A trial-by-trial study of a minibinder against antimicrobial peptide NK-lysin-like

The target is antimicrobial peptide NK-lysin-like, from Laurasiatheria; the sequence shown may be one domain of it.

Target sequence: MVESLAITLNGDGGDLPPRRARLGIACGACQKIIQKLVEMVGDQPDKDSISEAASRVCGKVKLLSSICKKIMKTVLRIVSNDIMAGKTPRDTCVDIKMCKPKQVFI
Starting binder sequence: SAEDFKREFREYAEEFLRRFRRSRSREAREMYRLFEAAMRELEDDDSEDKLALIIFIFSLFTRQFFSLESQ

Predicted complex (target, then binder):
């Protein structure tokens, strides 16, 4: 057992407990959140509407609302740019490192 | 499923707390507090949307917490 969870979060070392929660669940959760933001902002996303949507998503939690907003701010620039560029939720989640890039077969 | 996710999140939280049980750092105490708050949130409402948000928050927070090694 490694001493630090950082090794587990960094790599493909998915045999460490709780290894599945680190990557598979995080990627799925990220995609759900990004998809929610996309739905809330509609057809013409801009930085202000995306920022407001992010704040509203954090209203789902009570005790964690403040940390939710702070955490959202740390990724909001990348998320906003990607939503405005029309990237998929999964590609957005790759850009903020919540999903691994998919294999590409040429 | 929501039940599978709650079980995995609790196992993850317990492993994290066991790792930091000897730590007296401000960051470890903050993380402990956040895990406790997350468990209370799930007692009140464990809908899939809430679970997804909690995973999102924690995955990003723990990654930033452990990013000391980044170049």
């Amino acid at each position: 057992m490694v001493e630090s969870l950082a090794i587990t979060l960094n790599g493909d070392g998915g045999d460490l407990p709780p290894r599945r929660a680190r990557l598979g669940i995080a990627c799925g959760a990220c995609q759900k959140i990004i998809q929610k933001l996309v739905e809330m902002v509609g057809d013409q996303p801009d930085k202000d509407s995306i920022s407001e949507a992010a704040s509203r998503v954090c209203g789902k939690v009570k005790l964690l609302s403040s940390i939710c907003k702070k955490i959202m701010k740390t990724v909001l620039r990348i998320v906003s740019n990607d939503i405005m560029a029309g990237k998929t939720p999964r590609d957005t989640c790759v850009d903020i490192k919540m999903c691994k890039p998919k294999q590409v077969f040429i | 499923s929501a039940e599978d996710f709650k079980r995995e999140f609790r196992e993850y939280a317990e492993e994290f707390l066991r790792r930091f049980r000897r730590s007296r750092s401000r960051e470890a105490r903050e993380m402990y507090r956040l895990f406790e708050a997350a468990m209370r949130e799930l007692e009140d409402d464990d809908s899939e949307d809430k679970l997804a948000l909690i995973i999102f928050i924690f995955s990003l927070f723990t990654r930033q917490f452990f990013s000391l090694e980044s170049q």

Both the structures and the binding outcomes described here are computed from modelled complexes of target and binder, not measured in a laboratory.

1. The first trial makes the edit Tyr12Leu in helix 1 of the binder, with the starting design as the running best. It is predicted to be neutral, so the running best stays as it is. Tyr12 lies against the target's Pro18 and Arg22; Leu12 keeps Arg22 and reaches Leu23 instead of Pro18. One greasy contact seems to stand in for another, which may be why little changes.

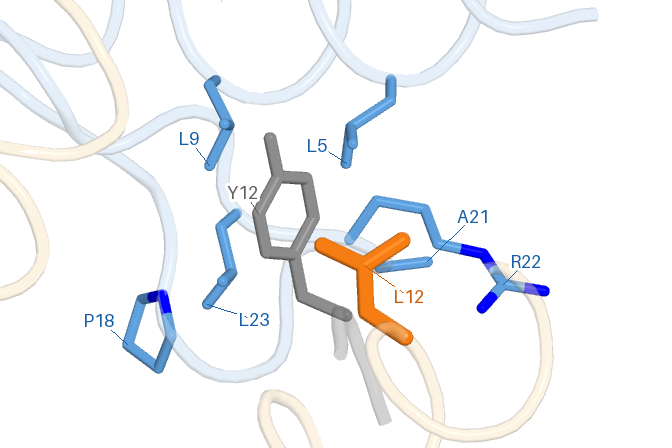
Close-up of Tyr12Leu, with the old side chain in gray, the new one in orange and target residues including Pro18, Arg22 and Leu23 in blue. Each close-up shows one of several predicted models, with close polar atoms joined by dashes; a bond that most other predictions lack is treated as absent in the text.

2. This trial pairs Ser47Trp, in a binder loop, with Ile57Phe, in helix 3. Together the edits are predicted to impair binding, and the running best is kept. Ser47 only grazes the target's Lys60, and Trp47 finds no lasting contact. Ile57 sits on Ile67 and Cys68 of the target, whereas Phe57 turns to Leu64 and Ile71. The larger ring may fit this spot poorly, but the pair does not show which edit does the harm.

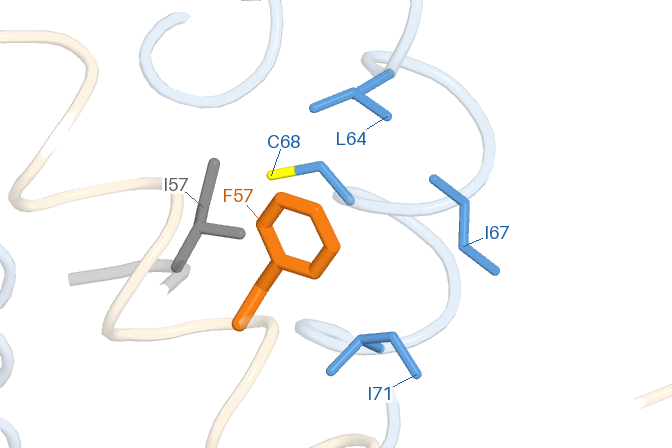
Close-up of Ile57Phe, with the target's Leu64, Ile67, Cys68 and Ile71.

3. Two edits in helix 3, Ile55Val and Gln64Glu, are tried together. The pair is predicted to be neutral and is not carried forward. Val55 still rests on the target's Ile25 and Ala29, as Ile55 does. Gln64 hydrogen-bonds to the target's Thr74, and Glu64 loses that contact. Valine is only slightly smaller than isoleucine and just as greasy, which probably explains why the first contact survives; the loss at position 64 carries no visible penalty here.

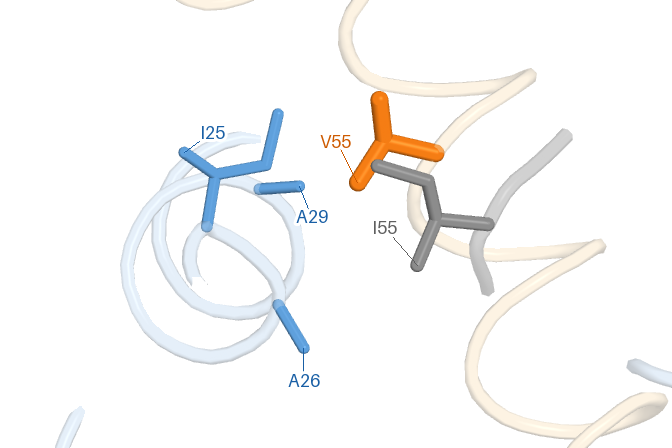
Close-up of Ile55Val, with the target's Ile25, Ala26 and Ala29.

4. Glu48Ala and Asp49Gln remove two neighboring negative charges near the start of helix 3. Binding is predicted to stay about level, and the running best is unchanged. Glu48 lies at the edge of the target's Lys32, and Asp49 near Lys32 and Lys60, both only lightly. Ala48 touches nothing steadily, while Gln49 brushes Ile33 and Lys36. Opposite charges should attract, but contacts this loose probably contribute little.

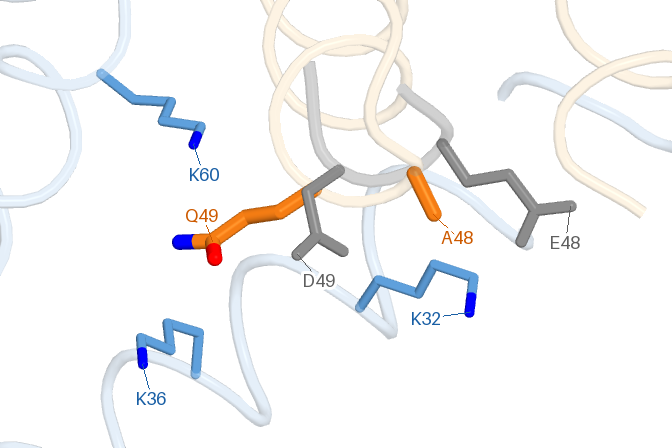
Close-up of Glu48Ala and Asp49Gln, with the target's Lys32, Lys36 and Lys60.

5. Phe66Tyr adds a hydroxyl group to an aromatic side chain near the binder's C-terminal end. The edit is predicted to be neutral and is set aside. Phe66 nestles against the target's Leu5 and Ala6; Tyr66 leaves them and rests on Pro17. Both rings can make greasy contacts, so the exchange of partners plausibly comes out even.

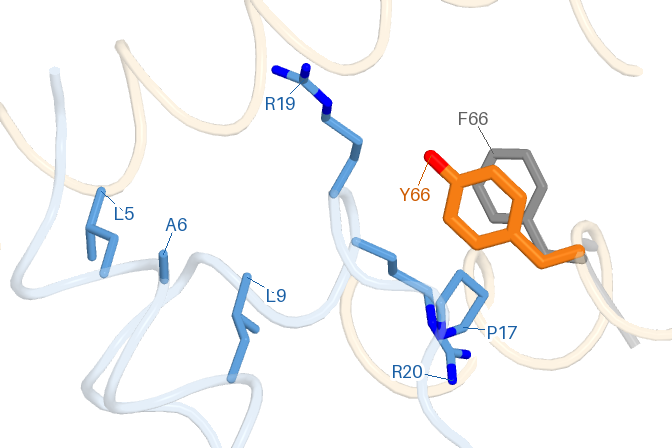
Close-up of Phe66Tyr, with target residues including Leu5, Ala6 and Pro17.

6. Phe16Leu in helix 1 is combined with Ala37Arg in helix 2. The combination is predicted to make no real difference, so the running best stands. Phe16 touches the target's Leu5, a contact that the smaller Leu16 gives up. Arg37 stays against Leu63, where Ala37 was. Glu41 of the binder also loses some of its hold on the target's Lys62 and Leu64. Any gains and losses appear to cancel, though the pair cannot show how.

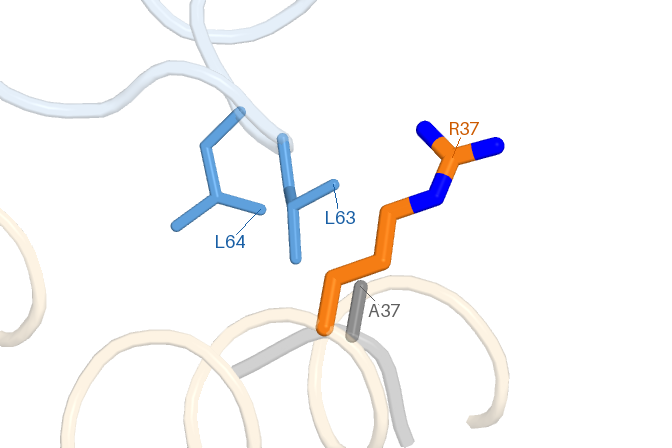
Close-up of Ala37Arg, with the target's Leu63 and Leu64.

7. Lys50Glu and Leu60Thr both fall in helix 3. Together they are predicted to boost binding, and both are carried forward in a new running best. Lys50 lies against the target's Lys60 and Val61, and Glu50 only skims them. Leu60 covers Ile71, Val75 and Met98, of which Thr60 keeps just Ile71. Replacing a positive charge beside Lys60 with a negative one may ease repulsion, but neither edit is tested alone, so the credit stays shared.

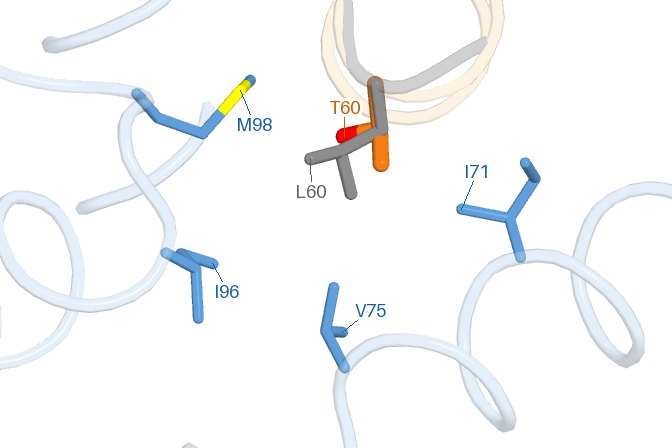
Close-up of Leu60Thr, with the target's Ile71, Val75, Ile96 and Met98.

8. Ala2Glu puts a negative charge near the binder's N-terminus, in helix 1. It is predicted to diminish binding, and the running best is retained. Neither Ala2 nor Glu2 has a steady contact with the target, so the interface offers no explanation for the drop.

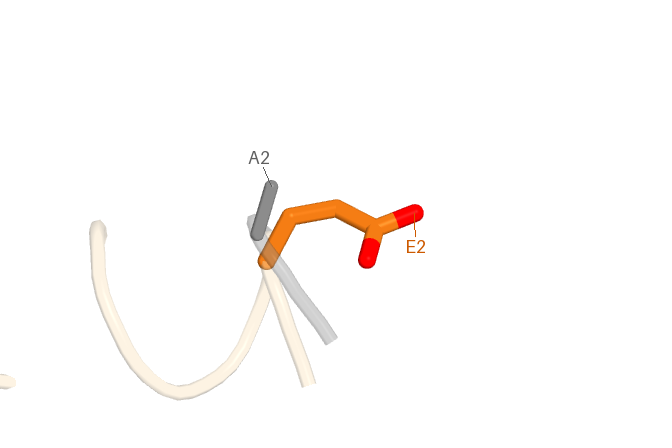
Close-up of Ala2Glu, with no target residue close enough to be drawn.

9. Arg63Phe exchanges a long, charged side chain in helix 3 for an aromatic one. The prediction is neutral, and Arg63 remains. Arg63 hydrogen-bonds to the backbone of the target's Ile96 and Lys97 and also lies along Lys97. Phe63 cannot make those side-chain hydrogen bonds, but it covers Lys97 and Met98. The added greasy contact may roughly offset the lost polar ones.

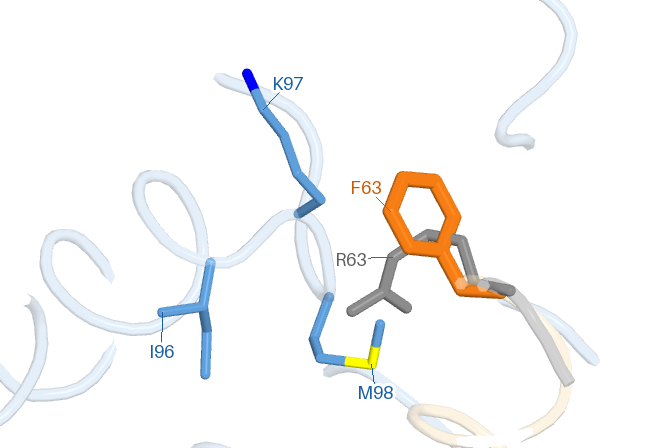
Close-up of Arg63Phe, with the target's Ile96, Lys97 and Met98.

10. Ile57Trp returns to position 57 with the largest of the natural side chains. The edit is predicted to be strongly deleterious and is dropped. In the running best, Ile57 sits on the target's Leu64 and Cys68. With Trp57 the model does not settle on a trustworthy placement, so its contacts cannot be read. Sheer size is a likely problem, since tryptophan is far bulkier than isoleucine.

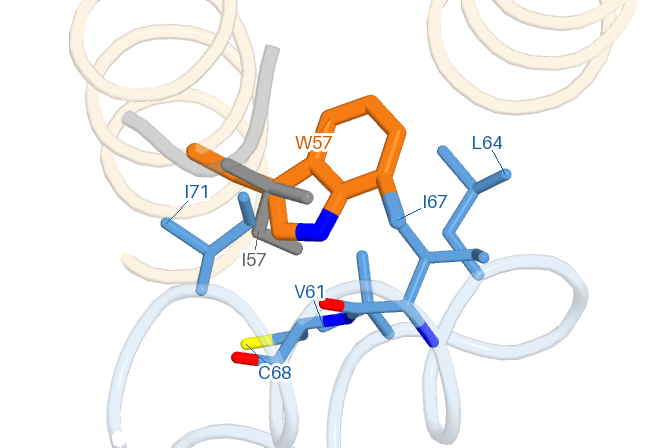
Close-up of Ile57Trp, with the target's Val61, Leu64, Ile67, Cys68 and Ile71.

11. Ser70Pro changes a residue in the loop at the binder's C-terminal end. It is predicted to improve binding and joins the running best. Ser70 has no steady partner on the target, whereas Pro70 rests against Lys97. The larger, less polar side chain probably gives this end of the binder a contact that serine is too small to make.

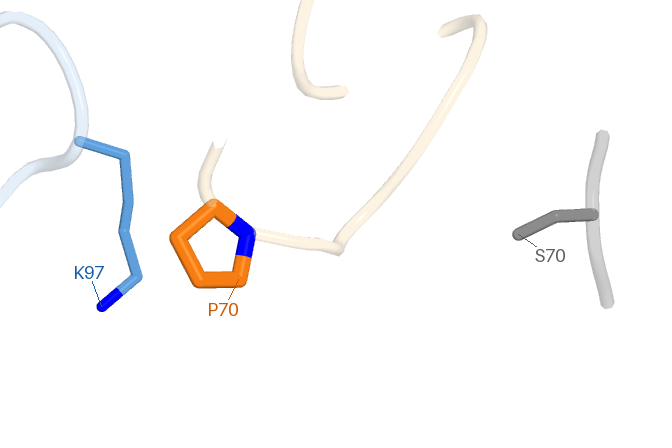
Close-up of Ser70Pro, with the old binder laid onto the new pose and the target's Lys97.

12. Glu15Phe in helix 1 is tried with Phe61Ile in helix 3. The pair is predicted to be deleterious, and the running best stays. Glu15 has no steady contact, while Phe15 gains the target's Pro17. Phe61 lies on Ile71, and Ile61 touches both Ile67 and Ile71. The edited positions thus gain contacts while the prediction falls. Elsewhere, Met31 and Ala38 of the binder lose their hold on Ile67 and Leu64, which may be part of the cost.

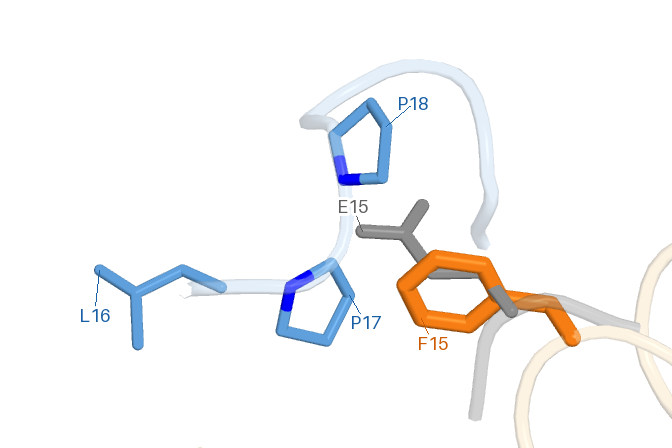
Close-up of Glu15Phe, with the old binder laid onto the new pose and the target's Leu16, Pro17 and Pro18.

13. Ala38Gln lengthens a small side chain in helix 2 and makes it polar. The edit is predicted to be beneficial and is carried forward. Ala38 touches only the target's Leu64. Gln38 lies against Val61, Leu63 and Leu64, and its side chain hydrogen-bonds to the backbone of Leu63 and Leu64. Glutamine's amide can form such bonds and alanine's methyl cannot, which likely accounts for the gain.

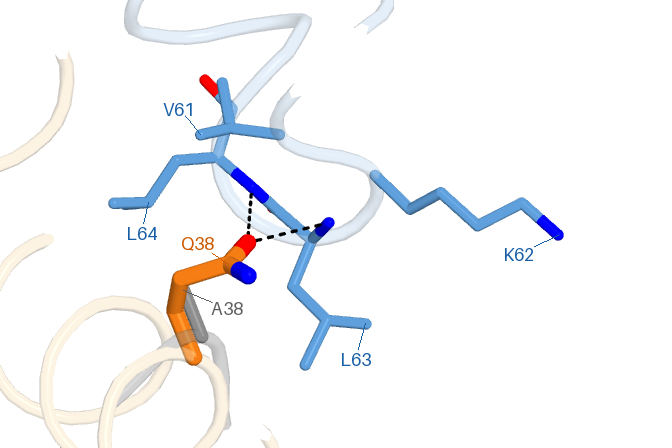
Close-up of Ala38Gln, with the target's Val61, Lys62, Leu63 and Leu64.

14. Ile57Leu in helix 3 is paired with Gln71Asn at the binder's last residue. Binding is predicted to fall sharply, and neither edit is kept. Ile57 contacts the target's Leu64 and Cys68; Leu57 holds Cys68 but trades Leu64 for Ile71. Position 71 has no steady contact before or after. The change at 57 is the more obvious suspect, yet the pair alone cannot settle it.

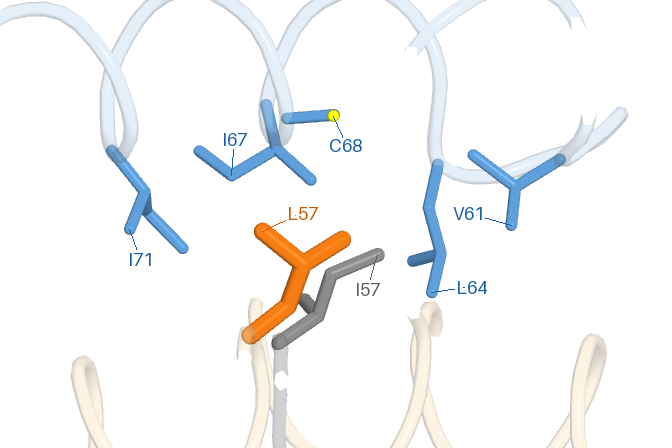
Close-up of Ile57Leu from the paired trial, with the target's Val61, Leu64, Ile67, Cys68 and Ile71.

15. Ile57Leu is now made by itself. It too is predicted to impair binding severely, so Ile57 stays, and this single edit is enough to produce a large loss. Leu57 again gives up the target's Leu64 for Ile71. Leucine matches isoleucine in size and greasiness but branches at a different point, so the spot may be sensitive to shape.

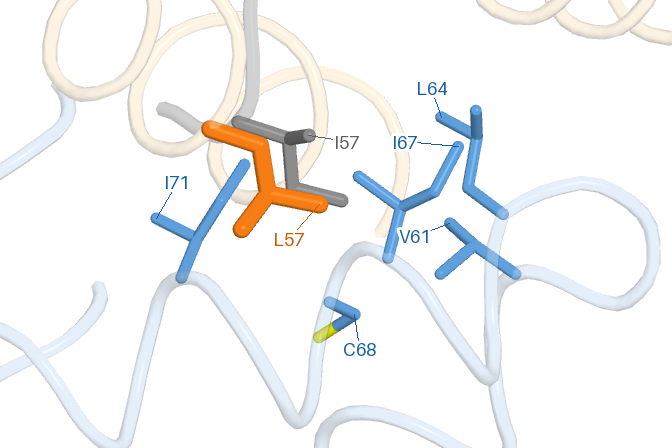
Close-up of Ile57Leu made alone, with the target's Val61, Leu64, Ile67, Cys68 and Ile71.

16. Phe16Leu, seen earlier beside a different partner, is joined by Met31Ile in helix 2. The pair is predicted to be highly deleterious and is rejected. Position 16 now has no steady contact with either side chain, and Ile31 still touches the target's Ile67, as Met31 does. Gln38 loses its hydrogen bond to the backbone of Leu64, but the contacts do not clearly explain so large a drop, nor say which edit causes it.

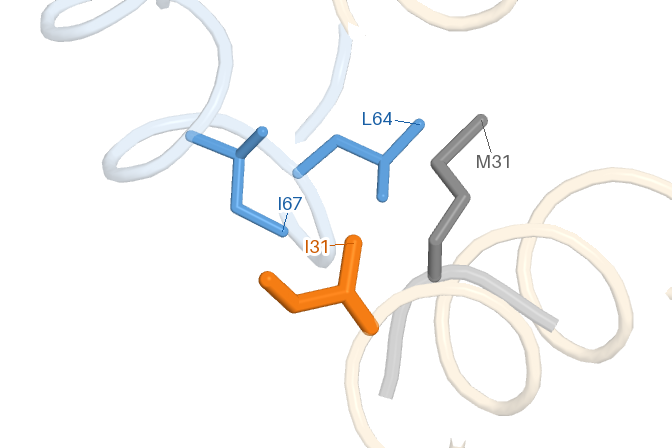
Close-up of Met31Ile, with the target's Leu64 and Ile67.

17. Ala52Lys places a long, positive side chain in helix 3. It is predicted to be neutral, and Ala52 is retained. Ala52 fits against the target's Ala29 and Lys32; Lys52 keeps only Lys32. The salt bridge between the binder's Glu48 and Lys32 also disappears. Setting one positive charge beside another is unlikely to help, although no clear penalty is predicted.

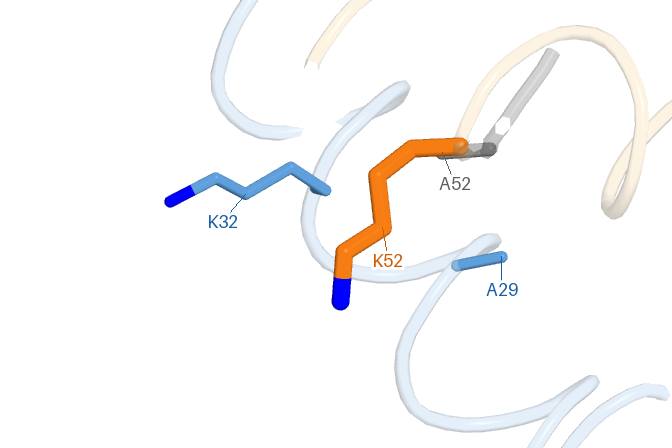
Close-up of Ala52Lys, with the target's Ala29 and Lys32.

18. Ala2Glu comes back, this time with Glu8Leu, also in helix 1. Together they are predicted to diminish binding greatly, and the running best stays as it is. Position 2 still touches nothing, and Leu8 merely grazes the target's Ile25. Ala2Glu was unfavorable alone on an earlier running best, so it may contribute, but the share due to Glu8Leu is unknown and the contacts do not resolve it.

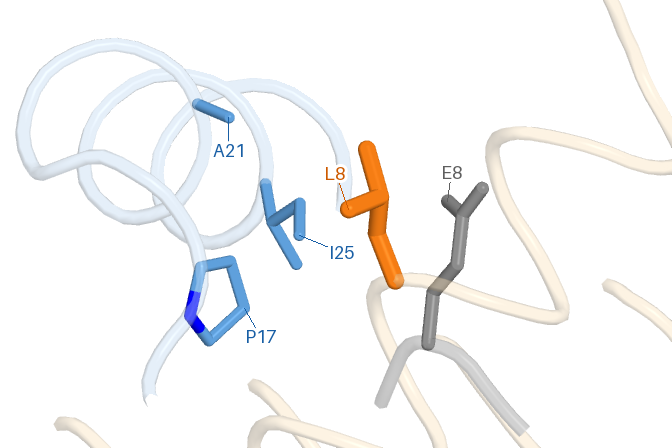
Close-up of Glu8Leu, with the target's Pro17, Ala21 and Ile25.

The best design overall is the running best from trial 13. It carries Lys50Glu, Leu60Thr, Ser70Pro and Ala38Gln, and is predicted to bind much better than the starting design.

Final binder sequence: SAEDFKREFREYAEEFLRRFRRSRSREAREMYRLFEAQMRELEDDDSEDELALIIFIFSTFTRQFFSLEPQ

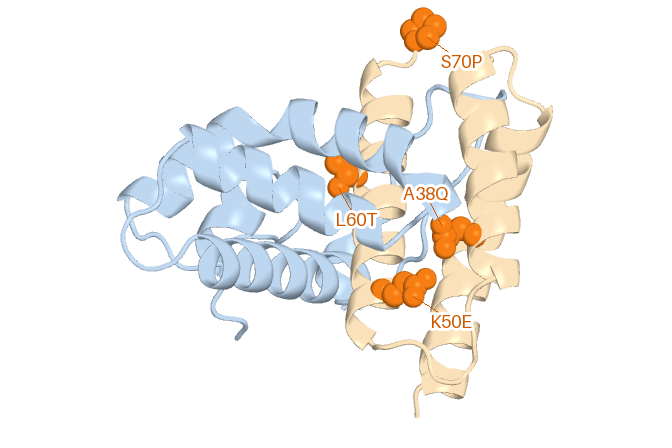
The whole final complex, with the target in pale blue, the binder in pale orange and the side chains that differ from the start as orange spheres.

What this target wants from a binder, as far as the predictions show, is a greasy helix 3 with polar contacts around it. Leu53, Ile54, Ile55, Phe56, Ile57 and Phe61 of the binder cover target residues such as Ile25, Ile33, Leu64, Cys68 and Ile71. Position 57 is the most demanding: the predictions favor isoleucine, with leucine alone and tryptophan alone both strongly unfavorable, and phenylalanine unfavorable in a pair. Position 55 appears to accept valine as well as isoleucine. Leu53, Ile54 and Phe56 were never varied, so their importance is inferred from contacts only.

Around that core, position 38 favors a side chain able to hydrogen-bond to the backbone of the target's Leu63 and Leu64, as glutamine does. Position 70 favors proline over serine, against Lys97. Glutamate at 50 and threonine at 60 are favored as a pair, with their separate shares unknown. Position 63 tolerates arginine or phenylalanine.

The predictions advise against reshaping position 57 and against glutamate at position 2, even though the latter touches nothing. Caution also suits Met31 and Phe61, whose replacements appeared only in unfavorable pairs. Extra contacts alone are no guarantee of a better prediction, as the Glu15Phe and Phe61Ile pair shows.